Designing a nanobody against a hemerythrin domain-containing protein

Target, a hemerythrin domain-containing protein from Oxalobacteraceae: MTTTVTQDAIALLKADHREAEDLFAQYEKLKDTDKTQEKFEIAKKVCGALLIHMEIEEKLFYPRVRGAVHDDDLVNEAVVEHAGAKELIEQLGALKPDDPMFDAKIKVLSEQIEHHVEEEEKEMFPKAETSGLNLDQLGEELFTAKNKLRVEHGMPPA

Starting nanobody: QVQLVESGGGLVQAGGSLRLSCAASGSIFGPYTMGWYRQAPGKQRELVAAIYHNGETDYADSVKGRFTISRDNAKNTVYLQMNSLKPGDTAVYYCNLYVINRGAAREYWGQGTQVTVSS

The two are predicted to dock like this:
Amino acid sequence: MTTTVTQDAIALLKADHREAEDLFAQYEKLKDTDKTQEKFEIAKKVCGALLIHMEIEEKLFYPRVRGAVHDDDLVNEAVVEHAGAKELIEQLGALKPDDPMFDAKIKVLSEQIEHHVEEEEKEMFPKAETSGLNLDQLGEELFTAKNKLRVEHGMPPA
Amino acid sequence: QVQLVESGGGLVQAGGSLRLSCAASGSIFGPYTMGWYRQAPGKQRELVAAIYHNGETDYADSVKGRFTISRDNAKNTVYLQMNSLKPGDTAVYYCNLYVINRGAAREYWGQGTQVTVSS
Repeated sequence: MTTTVTQDAIALLKADHREAEDLFAQYEKLKDTDKTQEKFEIAKKVCGALLIHMEIEEKLFYPRVRGAVHDDDLVNEAVVEHAGAKELIEQLGALKPDDPMFDAKIKVLSEQIEHHVEEEEKEMFPKAETSGLNLDQLGEELFTAKNKLRVEHGMPPA
Repeated sequence: QVQLVESGGGLVQAGGSLRLSCAASGSIFGPYTMGWYRQAPGKQRELVAAIYHNGETDYADSVKGRFTISRDNAKNTVYLQMNSLKPGDTAVYYCNLYVINRGAAREYWGQGTQVTVSS
């Protein structure tokens, strides 16, 4: 569960990962049903959450990690993976939820996010944790930015 | 920034008709879905009708065959034609716009227009 003010940057980002995974799991339970409206609402939630998550990573987290761990390849790969996810998210926005391609694109998006999350949590995050970064301060910055973006996007604050 | 303004609500006798309009002001960048939701006192807001980016539509079961959603892209306006109105259709009707692109998913709501159907 996402907690608030006391989370460091890594804990906050991992909580976002768990939220996305939970939403994808909720979607999967509905995909063979006629609950088109519920499917659409879940898809909106996960797409919105992922876009905000990726933005705070790209604007705040990744620059700090790049400077602290000196592994540009890890950050560059993560950014390329973000671009692929963003493309699928935009394509989903153009489809009716009962379009056969909608379920397929959600599935592919979930697989791409799973891969991306695994690489971050197994490779990037451990390096950031041992890098000397002030993860508590960065966590406060990420939380503030996330809430600002949620308001700007018409979502409730975290 | 996008603002949505609904109009066309009012009081009507059961069996009557109303046409709601929702005009979007501002620039919309990216694929988008427009729709109508409604909320009766003490109930949750529910989807009534949606028109998707490609022009396909969806309706709640309770309004199928009676309501029609349509869109005028030149005016950035969506309409809801409501026929054969029933007292159970009484609610505040809200226009909704959902826009998604590579950078953001944004949802906008109108302020609502009251529809009251008397028996």

The site is largely helical. The binder's CDR1 and CDR2 loops meet the target between Glu90 and Asp98, while its framework touches target Gln37 and Glu41. CDR3 reaches target Phe40, Lys44, the helix around Ile89, and His153. Residues are numbered sequentially along each chain, without an antibody numbering scheme.

All structures and outcomes here are computed, so experiments might show something different. Each variant is made from and compared with the reference, the best design so far, which is initially the starting nanobody.

1. True or false: I100L/R102K/E107G weakens binding. True, predicted binding is far weaker. In the reference, binder Ile100 rests on target Cys47, Ile89 and Gly93, binder Arg102 pairs with target Glu87 and Glu90, and binder Glu107 holds target Lys44 and the His153 backbone. The variant cannot be placed reliably, so which replacement matters is unknown.

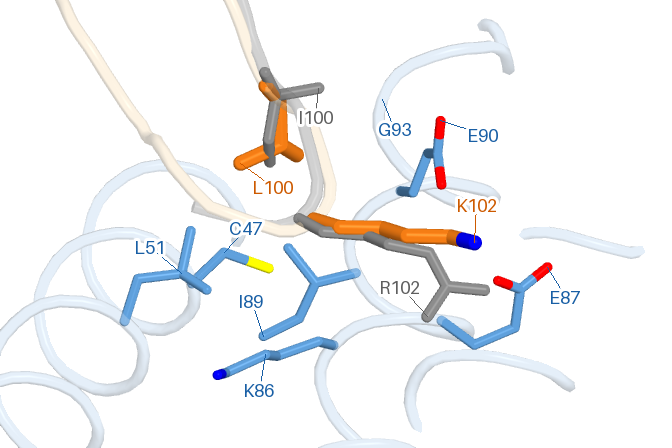
I100L and R102K beside target Cys47, Glu87, Ile89 and Glu90, with old side chains gray, new ones orange and target residues blue. Each close-up shows one of several predicted models, with close polar atoms joined by dashes; the description keeps to bonds found in a majority of the models.

2. Does P31R/Y98L/R102E make the binder less effective? Yes, it is predicted to be much less effective. Binder Pro31 normally lies against target Glu90, Gly93 and Ala94, and binder Tyr98 against target Phe40 and Lys44. No dependable complex emerges, though a glutamate at binder position 102 could be repelled by target Glu87 and Glu90.

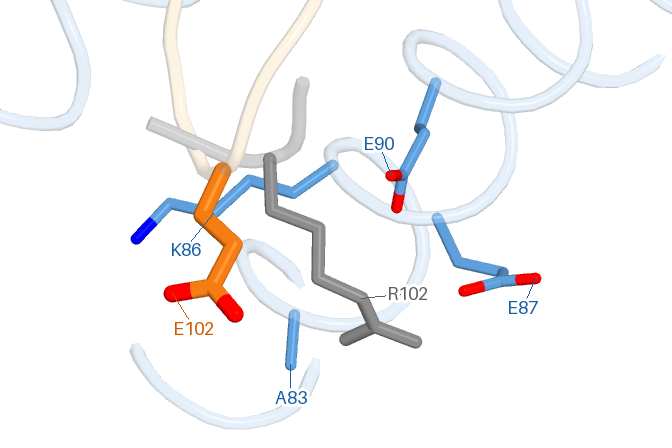
R102E, laid onto the reference pose, near target Lys86, Glu87 and Glu90.

3. Gain, loss or no change from T57Y/I100L/R102Y? A large predicted loss. Binder Leu100 keeps isoleucine's partners, but Tyr57 loses a backbone hydrogen bond to target Lys96, and binder Tyr102 cannot make the salt bridges to target Glu87 and Glu90. These missing polar contacts may contribute.

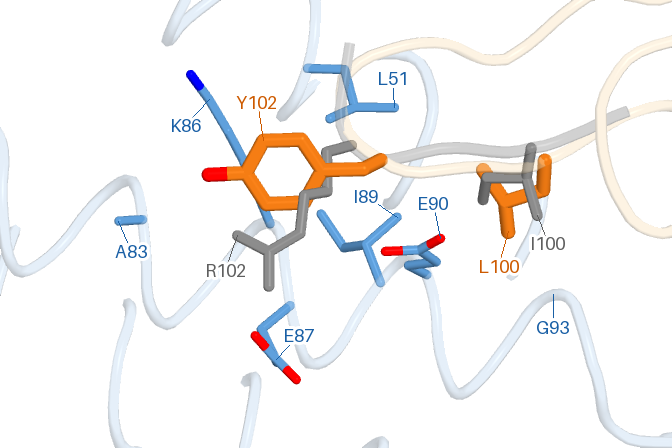
I100L and R102Y with target Lys86, Glu87, Ile89 and Glu90.

4. Does H53Q/N101D/G103R lose or gain affinity relative to the reference? It loses predicted affinity. Binder position 53 trades packing on target Ala94 for a hydrogen bond to the target Gly93 backbone, while binder positions 101 and 103 stay peripheral. Contacts are both gained and lost elsewhere, leaving no clear explanation.

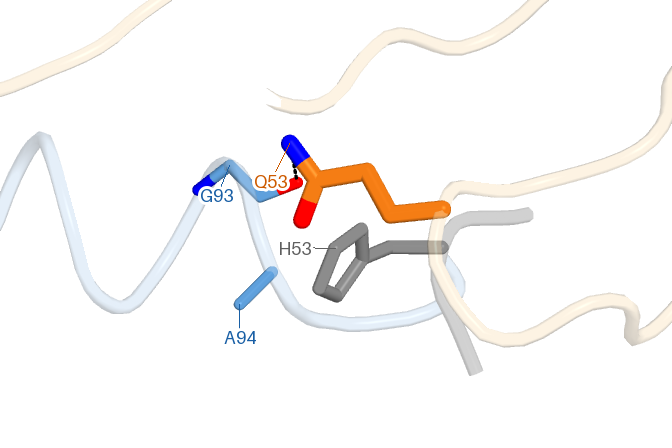
H53Q beside target Gly93 and Ala94.

5. Consider T33D/I100L/A104S. Does it raise, lower or preserve binding? It sharply lowers modelled binding. In the reference, binder Thr33 only grazes target Phe40, and binder Ala104 leans on target His153. The variant has no trustworthy placement, so the cause stays open.

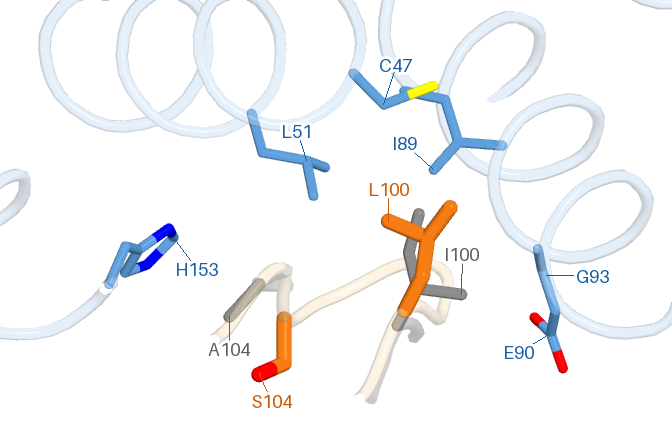
I100L and A104S with target Cys47, Ile89 and His153.

6. True or false: P31I/Y52K/A104N makes a weaker binder. True, a far weaker one in the prediction. Binder Tyr52 ordinarily packs against target Lys96 and Pro97. Lysine removes the ring and may bring like charges together, although the new arrangement is too uncertain to confirm this.

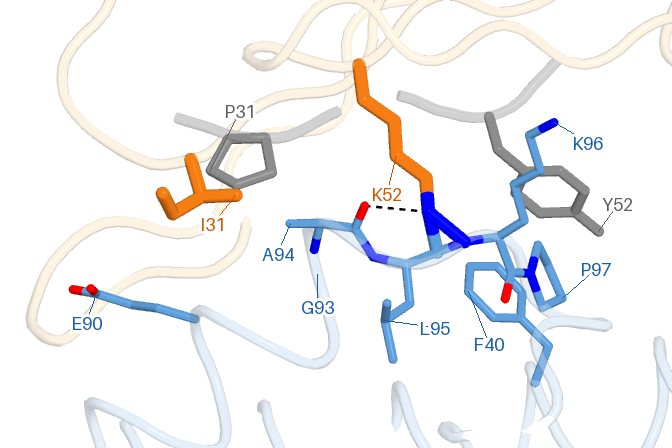
P31I and Y52K near target Ala94, Lys96 and Pro97.

7. Does T57P/N101D/R106W render the binder less effective? No, its computed binding is about equal, and the reference stays. Binder Pro57 loses the backbone hydrogen bond to target Lys96. Binder Trp106 packs against target Glu152 and His153 but lacks arginine's hydrogen bond to the Glu152 backbone. Those bonds may be dispensable, or offset by new contacts such as binder Tyr37 bonding to target Lys44.

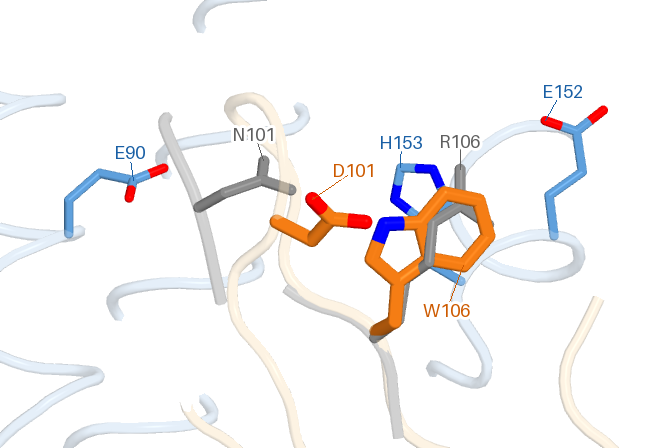
R106W and N101D with target Glu90, Glu152 and His153.

8. Gain, loss or no change from G103P/R106Y/E107D? A large loss is predicted. The variant's contacts cannot be assigned with confidence. Aspartate may be too short to keep binder Glu107's salt bridge with target Lys44, and proline may restrict a loop that glycine leaves flexible.

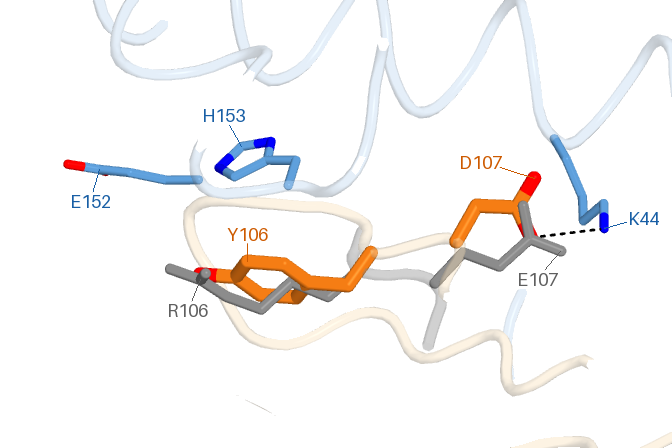
E107D and R106Y near target Lys44, Glu152 and His153.

9. Would you expect P31I/Y52N/R106N to lose or gain affinity? It loses modelled affinity. Binder Ile31 retains proline's partners, and binder Asn106 still meets target His153. Binder Asn52, however, only brushes the target around Lys96, where tyrosine packs, suggesting that the missing ring has a cost.

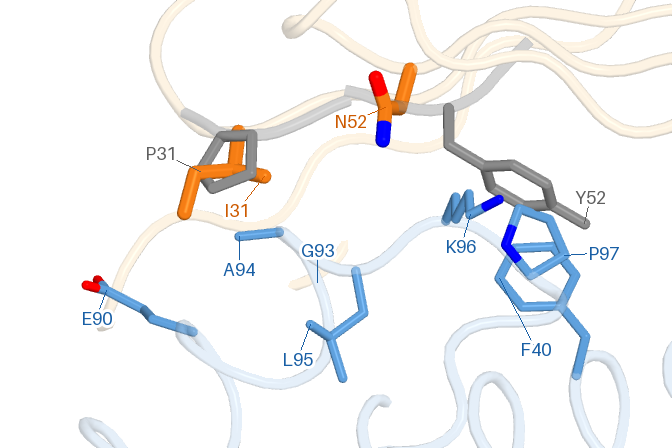
P31I and Y52N beside target Gly93, Ala94, Lys96 and Pro97.

10. Consider I100L/A105P/R106V. Does binding rise, fall or hold? Predicted binding falls steeply. In the reference, binder Ala105 skims target Gly48 and Leu51, and binder Arg106 engages target Glu152 and His153. No reliable structure shows the new contacts. Every variant containing I100L fares badly, which hints that side-chain shape matters there, but that replacement is never tested alone.

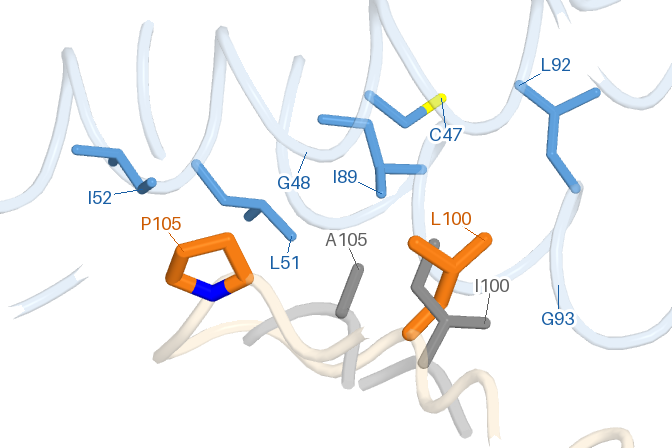
I100L and A105P with target Cys47, Gly48, Leu51 and Ile89.

11. True or false: Y52N/E56L weakens binding. True, computed binding is much weaker. Binder Tyr52 and Glu56 both lie against target Lys96, and with both replaced the model finds no convincing fit. Removing the binder's negative charge near target Asp98 apparently does not make up for what is lost.

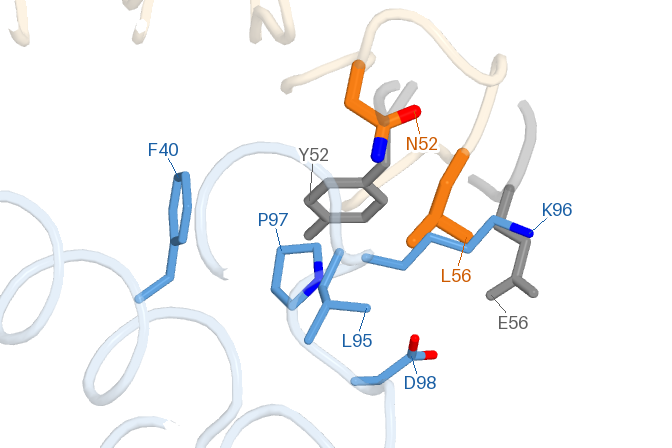
Y52N and E56L near target Lys96, Pro97 and Asp98.

12. Does Y52L/D58E/A104G leave the binder less effective? Yes, far less, according to the prediction. Binder Leu52 reaches target Lys96 but no longer packs on Pro97. Binder Glu58 loses aspartate's salt bridge to target Lys96 while staying near the like-charged Asp98. Binder positions 31 and 104 also lose packing, so the damage may be spread out.

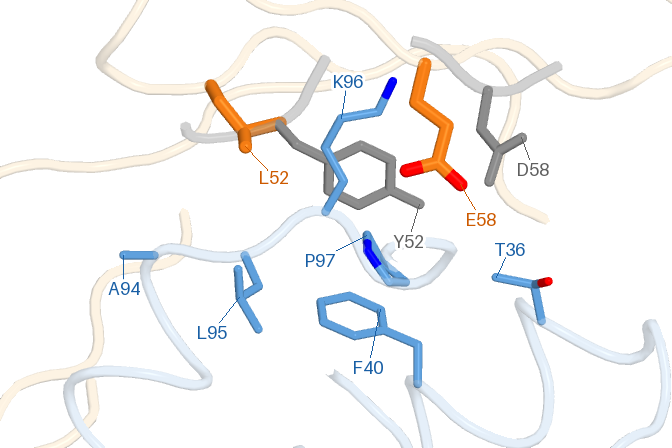
Y52L and D58E with target Phe40, Lys96 and Pro97.

13. Gain, loss or no change from Y52W/Y98F/N101T? A predicted gain, and this variant becomes the reference. Binder Trp52 keeps target Lys96 and Pro97 and also reaches target Phe40. Binder Phe98 holds target Phe40 and Lys44 without tyrosine's hydroxyl, while binder Thr101 remains marginal. The larger ring at 52 is a plausible cause, consistent with the losses in all variants lacking a ring there, but it is not isolated.

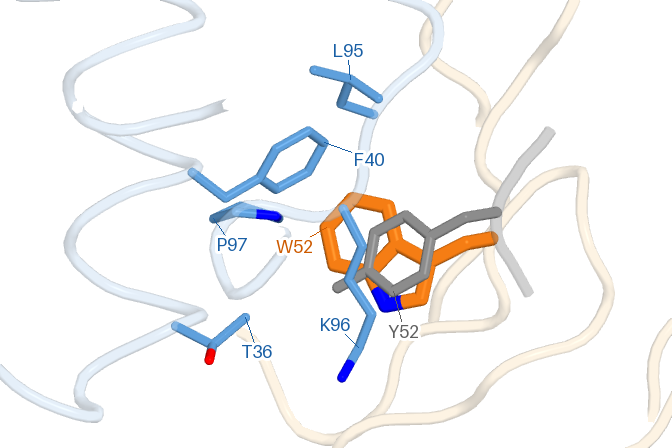
Y52W beside target Phe40, Lys96 and Pro97.

14. Can you tell whether Y59L/G103Q/A105P loses or gains affinity? It loses a great deal of predicted affinity. Binder positions 59 and 103 make only glancing contact before and after. Binder Pro105 actually adds packing on target Gly48, Leu51 and His153, plus a backbone hydrogen bond to His153. The contacts do not account for this result.

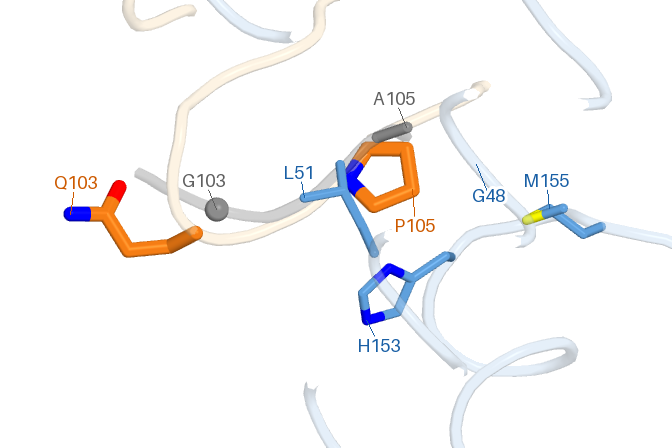
A105P and G103Q with target Gly48, Leu51, His153 and Met155.

15. Consider Y32W/T33R/H53R. Does it raise, lower or preserve binding? It raises modelled binding, and all three replacements join the reference. Binder Tyr32 has no stable contact, whereas Trp32 nestles against target Phe40, Leu92, Gly93 and Phe102 and hydrogen-bonds to the target Leu95 backbone. Binder Arg33 adds a hydrogen bond to target Gln37. Binder Arg53 still rests on target Ala94 but loses histidine's bond to its backbone. Covering a nonpolar patch with tryptophan probably helps, though the credit belongs to the set.

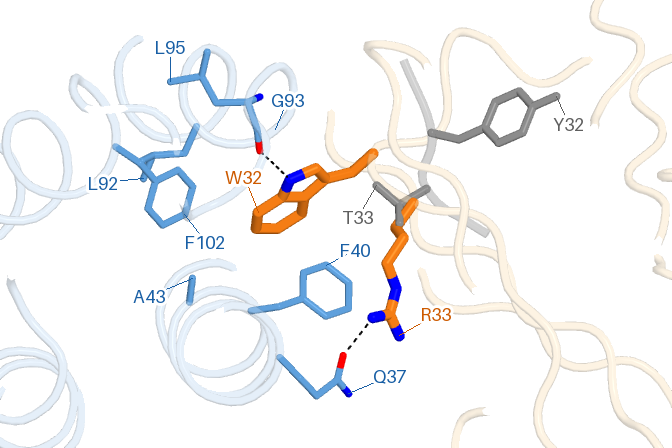
Y32W and T33R near target Gln37, Phe40, Leu92, Leu95 and Phe102.

16. True or false: T101S/R102G makes a weaker binder. False, it is predicted to be stronger, and both replacements carry forward. Binder position 101 stays at the fringe. Binder Gly102 gives up arginine's salt bridge with target Glu87 and makes a backbone hydrogen bond to target Glu90. Glycine may allow a loop shape less accessible to the lysine, glutamate and tyrosine tried earlier, although those came with different accompanying replacements.

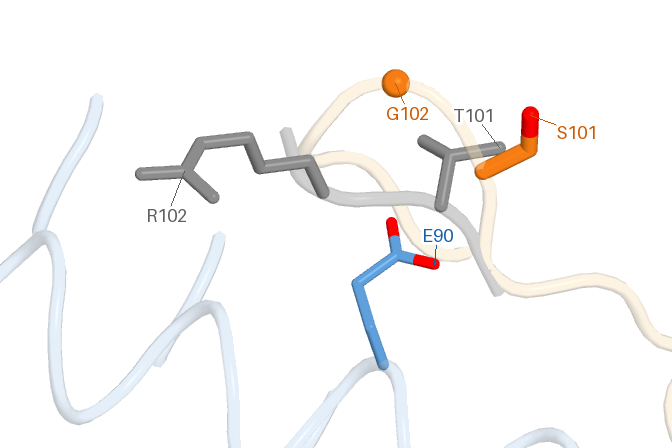
R102G and T101S beside target Glu90, with the earlier binder laid onto the variant's pose.

17. Does I100T/G103Y/R106N render the binder less effective? Yes, expected binding drops greatly, and the reference stands. The binder shifts on the target. Its residue 100 leaves target Ile89 and Glu90 for Lys44, its Tyr103 reaches target Glu19, Lys45, Met155 and Pro156, and its Asn106 bonds to target Glu152 and His153. Meanwhile, binder Trp32 loses some packing and its bond to target Leu95. The new contacts seem not to repay the disturbance.

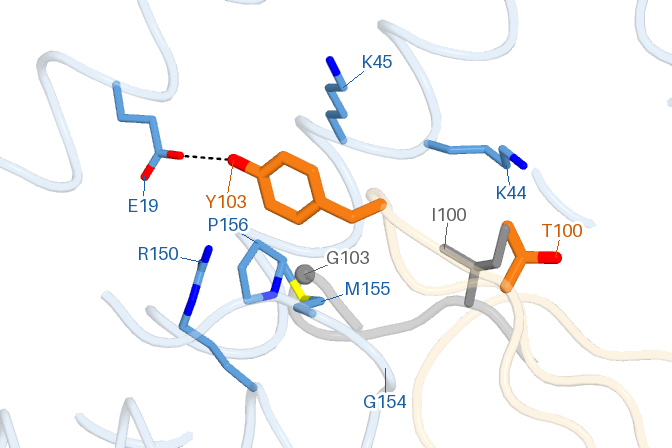
G103Y and I100T near target Glu19, Lys44, Lys45 and Met155, with the earlier binder laid onto the variant's pose.

The best design is variant 16, which carries Y32W/T33R/Y52W/H53R/Y98F/N101S/R102G relative to the start. It is predicted to bind far better than the starting nanobody, and its interface is modelled with confidence.

Final sequence: QVQLVESGGGLVQAGGSLRLSCAASGSIFGPWRMGWYRQAPGKQRELVAAIWRNGETDYADSVKGRFTISRDNAKNTVYLQMNSLKPGDTAVYYCNLFVISGGAAREYWGQGTQVTVSS

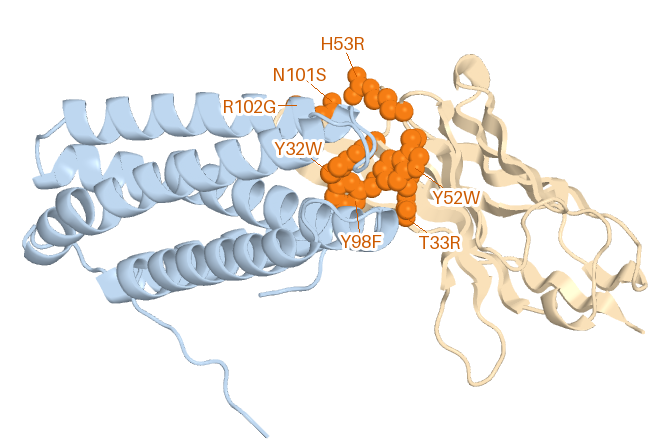
The final complex, with the target pale blue, the binder pale orange and side chains that differ from the start as orange spheres.

The predictions favor aromatic side chains gathered around target Phe40. Tryptophan at binder position 32 covers the patch that includes target Leu92 and Phe102 and bonds to the nearby backbone. Tryptophan at binder position 52 spans target Thr36, Phe40, Lys96 and Pro97, while binder Phe98 meets target Phe40, Lys44 and Met155.

Polar contacts surround these rings. Binder Arg33 and Tyr37 hydrogen-bond to target Gln37, binder Glu56 and Asp58 pair with target Lys96, and binder Glu107 pairs with target Lys44 while bonding to the His153 backbone. In the binder's CDR3, the predictions also favor isoleucine at 100, against target Ile89, and glycines at 102 and 103.

They disfavor variants that remove the ring at binder position 52, replace Ile100 or Gly103, put proline at 105, or alter the acids at 56, 58 or 107, even with charge preserved. Because replacements always come in groups, each of these preferences is an inference.